Shaping a nanobody against a DUF4192 protein from Kitasatospora

The surface covered by the binder was largely helical, with leucines and a methionine lying beside several acidic side chains. It belonged to a DUF4192 domain-containing protein from Kitasatospora, and the binder was a 117-residue nanobody. All structures and binding effects described here were predicted, and none was measured.

Target sequence: SRKAIIGGLDPVGPPADAAQCEALSRAEAVDALAREQRLALLDQAFAEFRAGARELDADRTAQLLLALRDRLVRDRGVEYARPDELAPAERLWRFLARRAVPPYEGCAVAPLTLLAWTSWVAGDTATARVVLGHVLRLAPGYLLAELLYESLNDGMTPQGLLAAVEAQRRRREEPGDATVPGEEPRPPAGGAPNAEAPPPA

Starting nanobody: DVQLVESGGGVVQPGGSLRLSCVASGYISSIYRIGWYRQAPGKEREKVAHIYSNGHTSYADSAKGRFTISRDESKNTVYLQMNSLRPEDTAAYYCRALSFGLSPEYWGQGTLVTVSS

Predicted starting complex, target first:
Amino acid sequence: SRKAIIGGLDPVGPPADAAQCEALSRAEAVDALAREQRLALLDQAFAEFRAGARELDADRTAQLLLALRDRLVRDRGVEYARPDELAPAERLWRFLARRAVPPYEGCAVAPLTLLAWTSWVAGDTATARVVLGHVLRLAPGYLLAELLYESLNDGMTPQGLLAAVEAQRRRREEPGDATVPGEEPRPPAGGAPNAEAPPPA
Amino acid sequence: DVQLVESGGGVVQPGGSLRLSCVASGYISSIYRIGWYRQAPGKEREKVAHIYSNGHTSYADSAKGRFTISRDESKNTVYLQMNSLRPEDTAAYYCRALSFGLSPEYWGQGTLVTVSS
Repeated sequence: SRKAIIGGLDPVGPPADAAQCEALSRAEAVDALAREQRLALLDQAFAEFRAGARELDADRTAQLLLALRDRLVRDRGVEYARPDELAPAERLWRFLARRAVPPYEGCAVAPLTLLAWTSWVAGDTATARVVLGHVLRLAPGYLLAELLYESLNDGMTPQGLLAAVEAQRRRREEPGDATVPGEEPRPPAGGAPNAEAPPPA
Repeated sequence: DVQLVESGGGVVQPGGSLRLSCVASGYISSIYRIGWYRQAPGKEREKVAHIYSNGHTSYADSAKGRFTISRDESKNTVYLQMNSLRPEDTAAYYCRALSFGLSPEYWGQGTLVTVSS
């Protein structure tokens, strides 16, 4: 049911919640790491889940939750979508979402969106729809969740987006690829008129 | 970057027709979906129609049966054919593109449609 799906994603309770909250407060410096270092944190955690891990310590968990606020780190998570990657990705996103304990509930937005994407690719459209609806109540206007939710409600299947995601991943994996104009991060487009100003850091 | 330029708005009588155009330029190979949205004075912007890169279309209930979204790939143009127009269709109409890479949205400047007798 919808309530059972969402309830299974509630933050962990005592005593784990207090330990995780403290780790999140310590990890605020993760924003000072280079993006490549933040991507490596995610790739390493995924490799461990792929090898059978079901949890991470509170400090690594906190670093990942904060790093996933970066769109490009989150987009790396979207790429874990090959058939043998779906189950460990789902486990990682569920684990991370439940560790966004108060007052850090906003950190669940990215892992929940990734969970919905992974579920949709895996064929569990019902879970994907329920989770995306929940994400958009938490964060109205979160663009990835809006895109996925609208596509799903429009009757799209994930295959079109998946093909684009796989093509992007292959370009990332090619040695020596310089940034091409279309691969650079775009500034937020949300109605802002000024194209001359660089985006905020 | 993707740039979108709308045209085709104007003043029309109830029951009339208009065809809006949205010309896309720049890095258009990245576009996943183009849509038309509208905003009437004092109201929130709302979906009118979507067209996806694979040709799939979707319409808001208010548009079904009266409006048609289509594209001409040779001109990089998306059209909104609006028939049986009503005064409540009066709004600024905007073209919106979402691109692959799970990233930015792009908006056109808007084109005004006025339906009045």

Residues were numbered sequentially along each chain, without an antibody numbering scheme. At the start, the binder's CDR1 placed Tyr32 against target Leu147, Met156 and Leu161 and paired Arg33 with target Glu150. Framework Lys47 and CDR2 residues His50, Tyr52, His56 and Ser58 gathered around target Asp154. In CDR3, Phe100 rested on target Ala164, and Leu102 on target Asp75 and Leu144. Each variant carried swaps in the nanobody and was compared with the template, the best design up to that point.

The first variant, p.Ser58Leu with p.Leu102Phe, was classed as strongly affinity-reducing in the prediction. No reliable pose emerged. Leucine could not keep Ser58's hydrogen bond to target Asp154, and phenylalanine may have been too bulky where Leu102 had met target Asp75 and Leu144, but the two effects could not be separated.

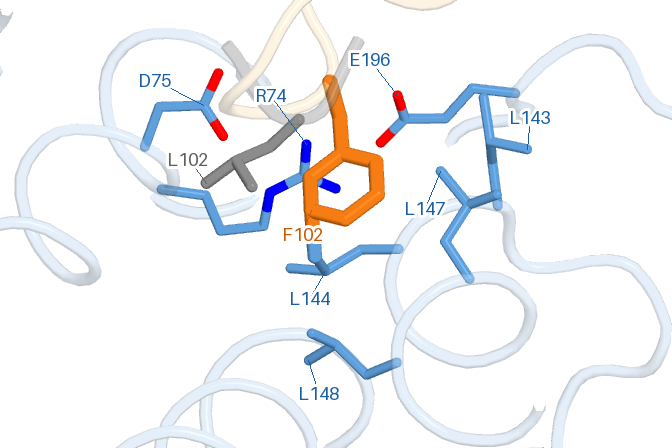
The site of p.Leu102Phe near target Asp75 and Leu144, with the old side chain gray, the new one orange and target residues blue. These views use one predicted model apiece and draw its polar contacts as dashes; the text follows the consensus of the predictions, so the two can differ.

In CDR3, p.Leu98Arg with p.Gly101Phe seemed to help modelled binding. Leu98 had only grazed target Leu143 and Leu147, whereas arginine hydrogen-bonded to the backbone of the former and packed on the latter. Where glycine had brushed target Asp75, the new ring lay against Asp75, Val165 and Gln168. Both swaps plausibly filled underused space, although the pose shifted and binder Leu102 left target Asp75. This variant became the template.

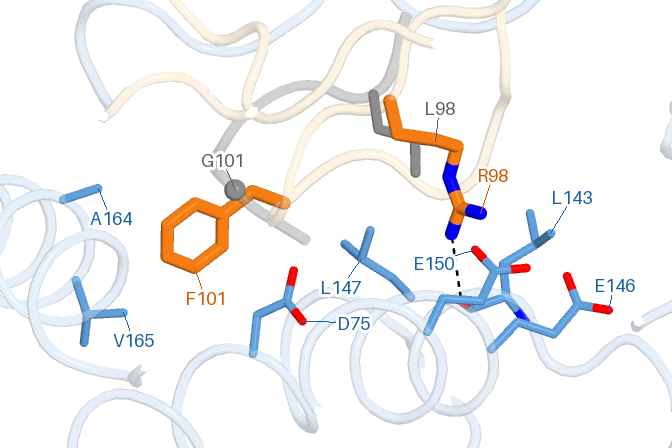
The swaps p.Leu98Arg and p.Gly101Phe with target Asp75, Leu143, Leu147 and Val165.

Relative to that template, p.Tyr32Trp with p.Tyr52Leu made a much poorer predicted binder, with no dependable pose. Each tyrosine had combined ring packing with a hydrogen bond, Tyr32 to target Ser151 and Tyr52 to target Asp154, and both had touched target Met156. Enlarging one ring and removing the other may have spoiled this shared fit.

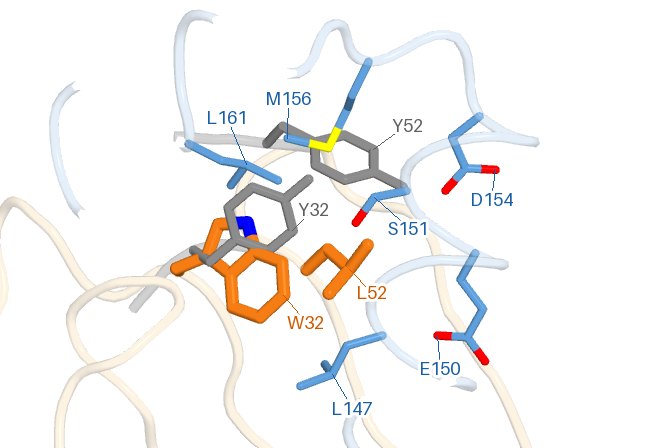
The sites of p.Tyr32Trp and p.Tyr52Leu around target Ser151, Asp154 and Met156.

Computed affinity after p.Tyr27Ile with p.Ser103Thr was essentially unchanged. Neither residue at CDR1 position 27 had a steady partner. In CDR3, Ser103 had packed on target Arg71, while threonine only skimmed target Gly182 and Glu184. Both positions appeared tolerant of these swaps, and the template stayed.

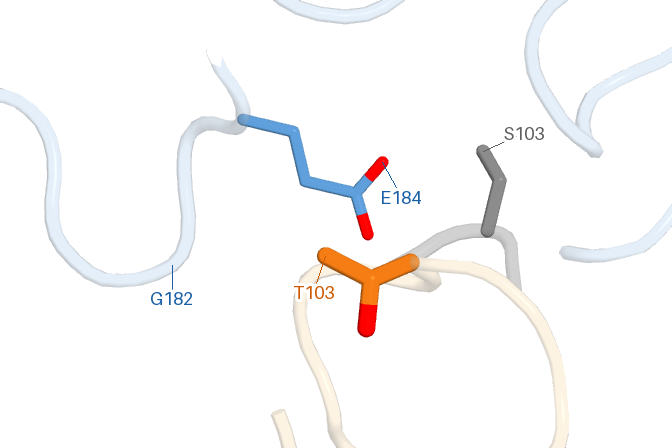
The swap p.Ser103Thr near target Gly182 and Glu184, with the old binder laid onto the new pose.

The pair p.Ser58Arg and p.Arg96Ala fell into the affinity-reducing class of predictions. Arg58 replaced serine's hydrogen bond to target Asp154 with a salt bridge and also reached target Glu150. Alanine at CDR3 position 96 lost arginine's faint contacts with target Glu146, Glu150 and Pro198. The binder adopted a different pose, and an attractive new charge pair did not yield a better complex.

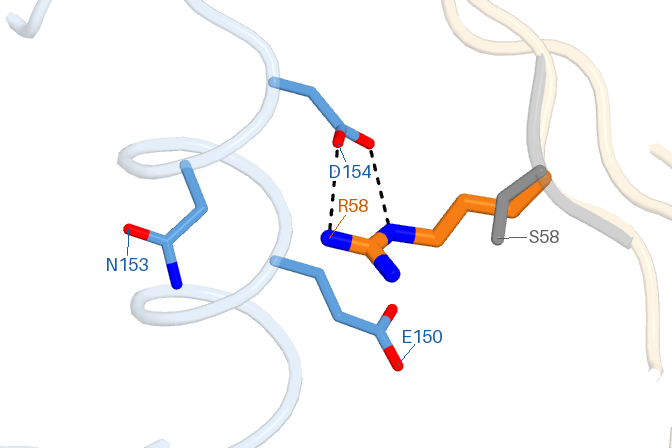
The swap p.Ser58Arg beside target Glu150 and Asp154, with the old binder laid onto the new pose.

Together, p.Arg33Ser and p.Arg96Trp seemed to hurt predicted binding severely. The variant could not be placed with confidence. Arg33 had formed a salt bridge with target Glu150, and Arg96 had lain near the same acidic patch. Removing two positive charges there was a likely cause, though tryptophan's bulk could also have contributed.

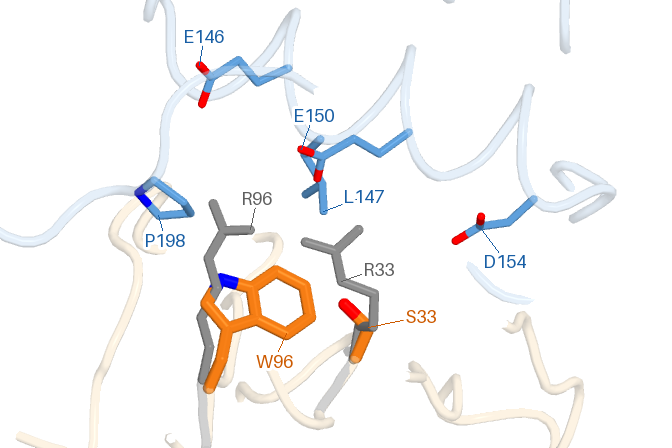
The swaps p.Arg33Ser and p.Arg96Trp near target Glu146 and Glu150, with the variant laid onto the earlier pose.

With p.Arg98Glu and p.Phe101Asn, the nanobody was predicted to bind about as well as the template, which was retained. Glutamate kept the packing on target Leu147 but lost the backbone hydrogen bond to Leu143, and asparagine merely grazed target Asp75. As the pose shifted, binder Lys47 and His50 lost their bonds to target Asp154, while Phe100 gained target Gly160 and Ala164. That packing may have compensated. Position 98 evidently did not require a positive charge.

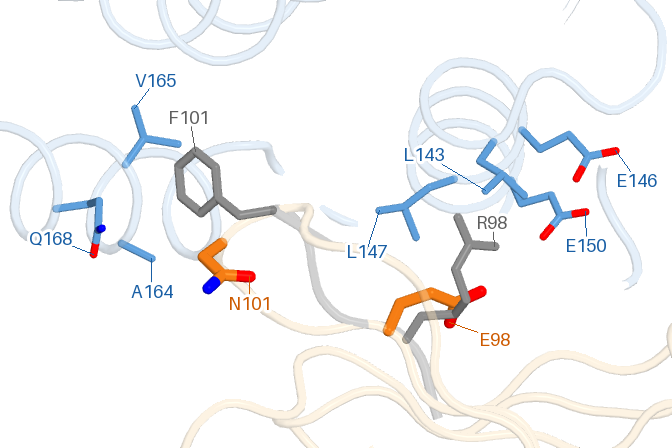
The swaps p.Arg98Glu and p.Phe101Asn with target Leu143, Leu147 and Val165.

Expected affinity after p.Tyr27Phe with p.Tyr52Glu was greatly reduced, and no trustworthy pose was found. Position 27 had held no steady contact and had already accepted isoleucine, so suspicion fell on position 52. Glutamate there removed a ring that had packed on target Ser151, Asp154 and Met156, and offered a negative charge to an aspartate.

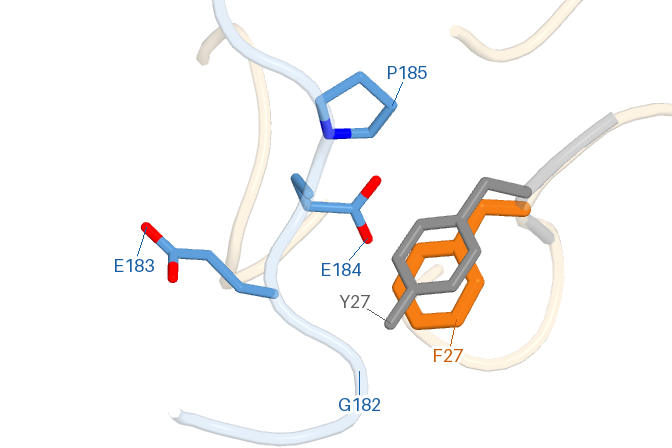
The swap p.Tyr27Phe near target Glu183, Glu184 and Pro185, with the variant laid onto the earlier pose.

The computed classification of p.Tyr27His with p.Arg96His was affinity-reducing. His27 gained only a glancing contact with target Pro185, while His96 no longer reached target Glu146 or Glu150, and the pose shifted. Every variant lacking Arg96 had now fared worse, suggesting that its charge mattered despite its light contacts, although it was never swapped alone.

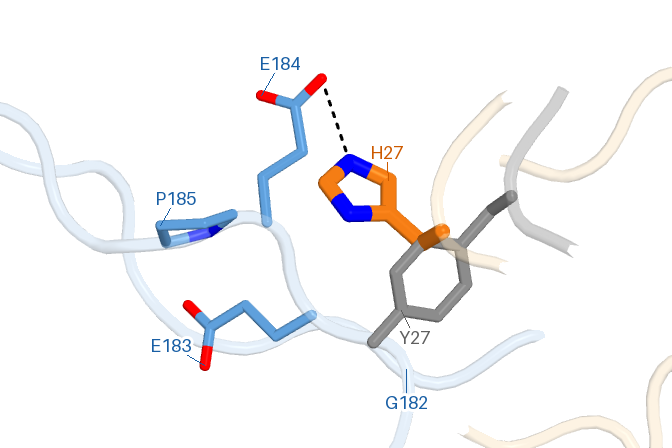
The swap p.Tyr27His near target Glu184 and Pro185.

The combination of p.Tyr52Leu and p.Leu102Val appeared very harmful to modelled binding. It gave no credible pose. Leu102 had no steady target contact in this template, which made the loss of Tyr52's ring and its hydrogen bond to target Asp154 the likelier explanation. All three variants that replaced Tyr52 had lost a defined binding mode.

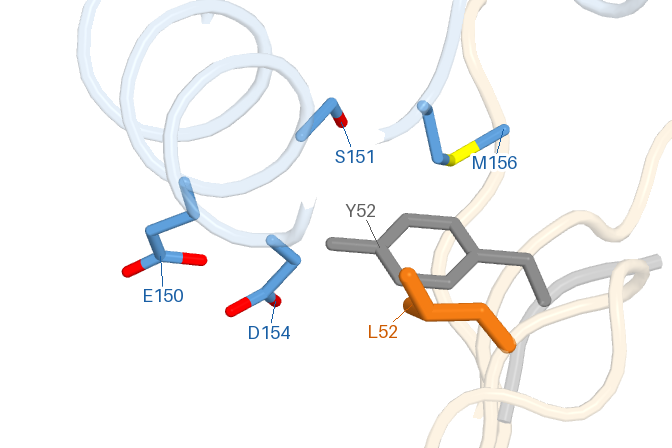
The site of p.Tyr52Leu beside target Ser151, Asp154 and Met156.

Against the template, p.Tyr32Phe with p.Glu105Leu gave a roughly equivalent binder in the prediction and was not carried forward. Phenylalanine lost the hydrogen bond to target Ser151 but kept the packing on Leu147, Met156 and Leu161, suggesting that the ring mattered more than the hydroxyl. In CDR3, Leu105 removed a like-charge approach to target Glu146, but traded packing on Leu143 and Ala197 for Glu196 in a shifted pose.

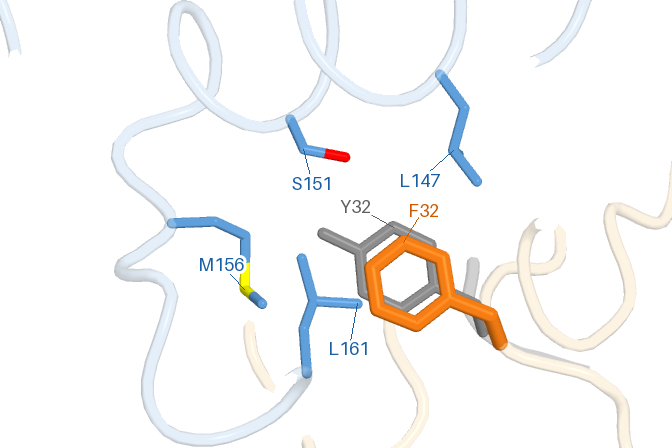
The swap p.Tyr32Phe among target Leu147, Ser151, Met156 and Leu161.

Predicted affinity after p.Arg33Val with p.Arg98Met dropped sharply. Valine lost the salt bridge to target Glu150 and only brushed Leu147. Methionine still packed on target Leu147, without the backbone hydrogen bond to Leu143. The pose moved, and binder Tyr32 lost its hold on target Ser151 and Met156. Since position 98 had tolerated even glutamate, the missing Arg33 was the more probable cause.

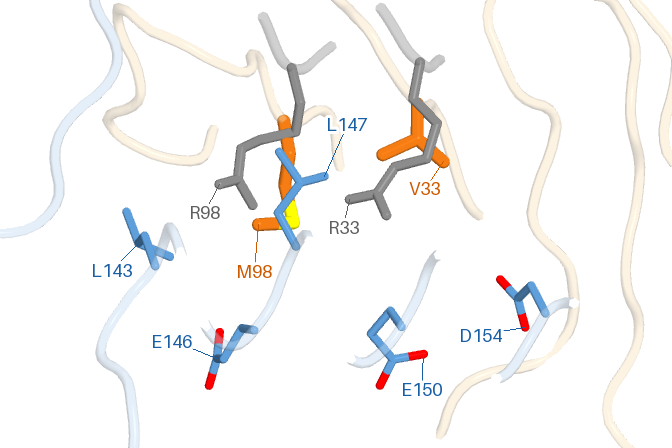
The swaps p.Arg33Val and p.Arg98Met with target Leu143, Leu147 and Glu150.

The variant carrying p.Tyr32Trp and p.Asn54Glu was predicted to be affinity-reducing. Tryptophan kept target Leu147 and Leu161 but lost Met156 and the bond to Ser151. In CDR2, Asn54 had packed on target Met156, which glutamate hardly reached. Binder Phe101 gained packing in the shifted pose, but Tyr52, Arg98 and Phe100 each lost a contact. The larger ring may have fitted poorly, and extra negative charge may not have suited this acidic face.

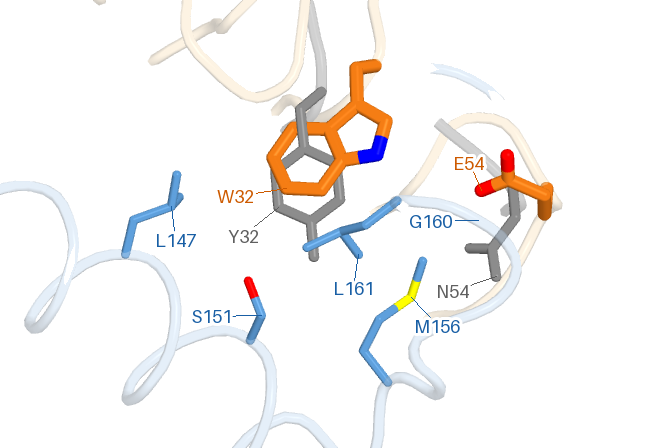
The swaps p.Tyr32Trp and p.Asn54Glu near target Leu147, Ser151, Met156 and Leu161.

The pair p.Ser58Val and p.Ser99Thr seemed to help computed binding greatly. Valine packed on target Asp154 without serine's hydrogen bond, and Thr99 in CDR3 touched target Leu147 as lightly as serine had. These local contacts did not explain the gain. The pose shifted, bringing binder Asp1 to target Glu184 and packing Arg98 on target Leu143, while binder Lys47 lost its salt bridge to Asp154. The two beta-branched residues may have steadied the nanobody's conformation. This variant became the template.

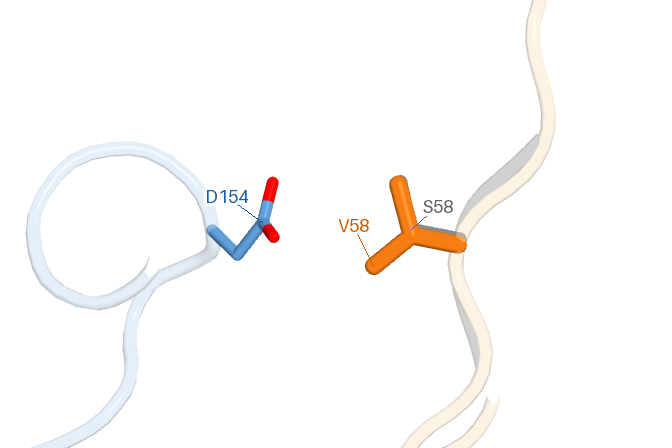
The swap p.Ser58Val beside target Asp154, with the old binder laid onto the new pose.

Compared with the new template, p.His50Gly with p.Phe100Leu produced a far poorer modelled binder. Glycine gave up the hydrogen bond to target Asp154, and leucine retained target Leu161 and Ala164 but lost Gly160. In the altered pose, binder Arg33 gained a salt bridge to Asp154, while Arg98 lost one it had formed with target Glu146. Either a polar anchor or aromatic bulk, or both, may have been missed.

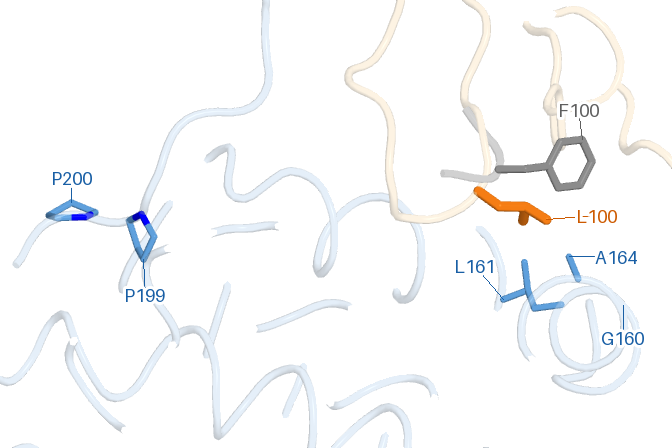
The swap p.Phe100Leu near target Gly160, Leu161 and Ala164.

Modelled affinity after p.Tyr27Gln with p.Ser30Gln, both in CDR1, was much reduced. Tyr27 had come to pack on target Pro185 in this template, and glutamine lost that contact. Position 30 had no steady partner before or after. Binder Asp1 and Phe101 also left target Glu184 as the pose moved. Weaker contact with this target loop may have contributed, but explained so large a drop only in part.

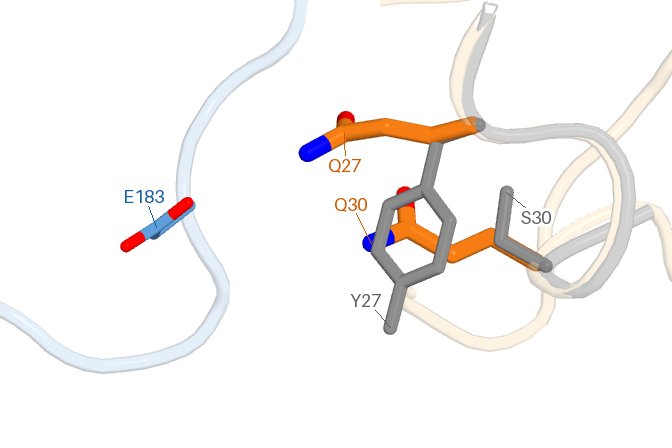
The swaps p.Tyr27Gln and p.Ser30Gln near target Glu183, with the old binder laid onto the new pose.

The prediction for p.Arg33Glu with p.Arg98Ile was strongly affinity-reducing. Glu33 turned the salt bridge with target Glu150 into a meeting of like charges. Isoleucine kept target Leu147 but lost arginine's contacts with Leu143 and Glu146, and binder Arg96 also lost a salt bridge to Glu146 as the pose shifted. Repulsion offered a ready explanation, consistent with the steep decline in every variant lacking Arg33.

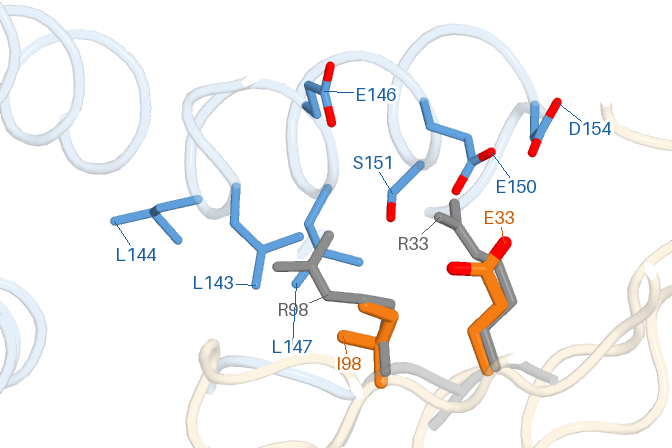
The swaps p.Arg33Glu and p.Arg98Ile with target Glu146, Leu147 and Glu150.

In CDR3, p.Arg98Met with p.Pro104Leu seemed to help predicted binding. Methionine gave up arginine's polar bonds but packed on target Leu143 and Leu147. Proline had grazed target Arg71, and leucine grazed both Arg71 and Leu143. The pose shifted, binder Asp1 left target Glu184, and Phe100 gained target Val78, Trp117 and Leu144. Removing proline may have freed the loop to seat that ring more deeply, though neither swap was tested alone. Unlike the earlier Met98 variant, this one retained Arg33, and it became the template.

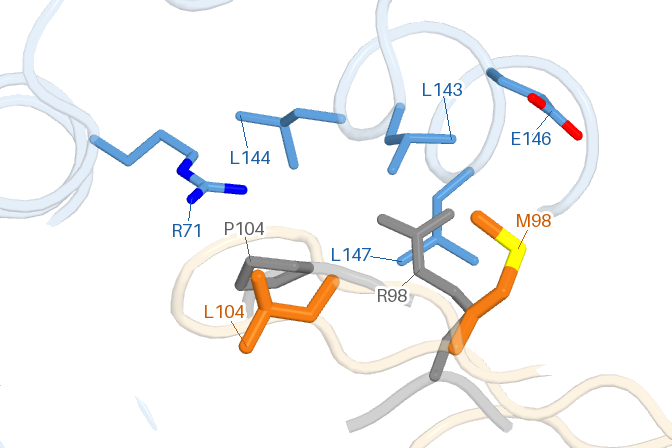
The swaps p.Arg98Met and p.Pro104Leu with target Arg71, Leu143 and Leu147.

That variant was the best overall, with a confidently modelled interface and far better predicted binding than the start. It carried p.Ser58Val, p.Leu98Met, p.Ser99Thr, p.Gly101Phe and p.Pro104Leu.

Final nanobody: DVQLVESGGGVVQPGGSLRLSCVASGYISSIYRIGWYRQAPGKEREKVAHIYSNGHTVYADSAKGRFTISRDESKNTVYLQMNSLRPEDTAAYYCRAMTFFLSLEYWGQGTLVTVSS

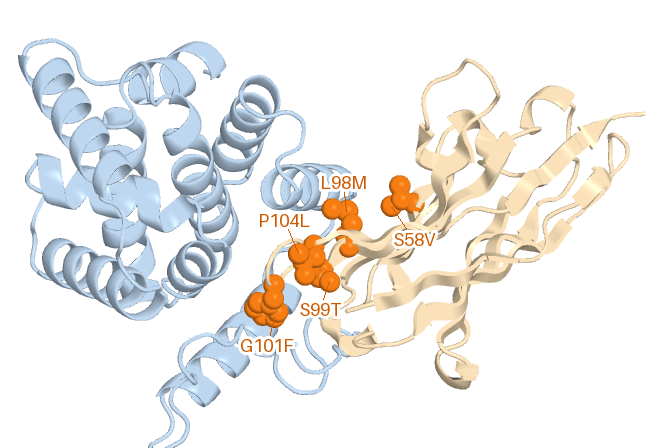
The whole final complex, with the target pale blue, the binder pale orange and side chains differing from the start as orange spheres.

The predictions favored a binder that filled the target's hydrophobic surface while answering its acidic residues. In the final model, binder Phe100 sat among target Val78, Trp117, Leu144, Leu147, Leu148, Leu161 and Val165, with Phe101 nearby on target Ala164, Val165 and Gln168. Position 98 suited a long side chain lying on target Leu147, and position 32 a tyrosine or phenylalanine ring. On the polar side, the favored arrangement kept binder Arg33 against target Glu150, Arg96 near target Glu146, and His50 and Tyr52 bonded to target Asp154, with a compact valine at binder position 58. Although all swaps came in pairs, the predictions argued against replacing Tyr52, removing either of those arginines, enlarging position 32 to tryptophan, trimming His50 and Phe100 together, or putting acidic side chains at positions 33 and 52, opposite the target's own.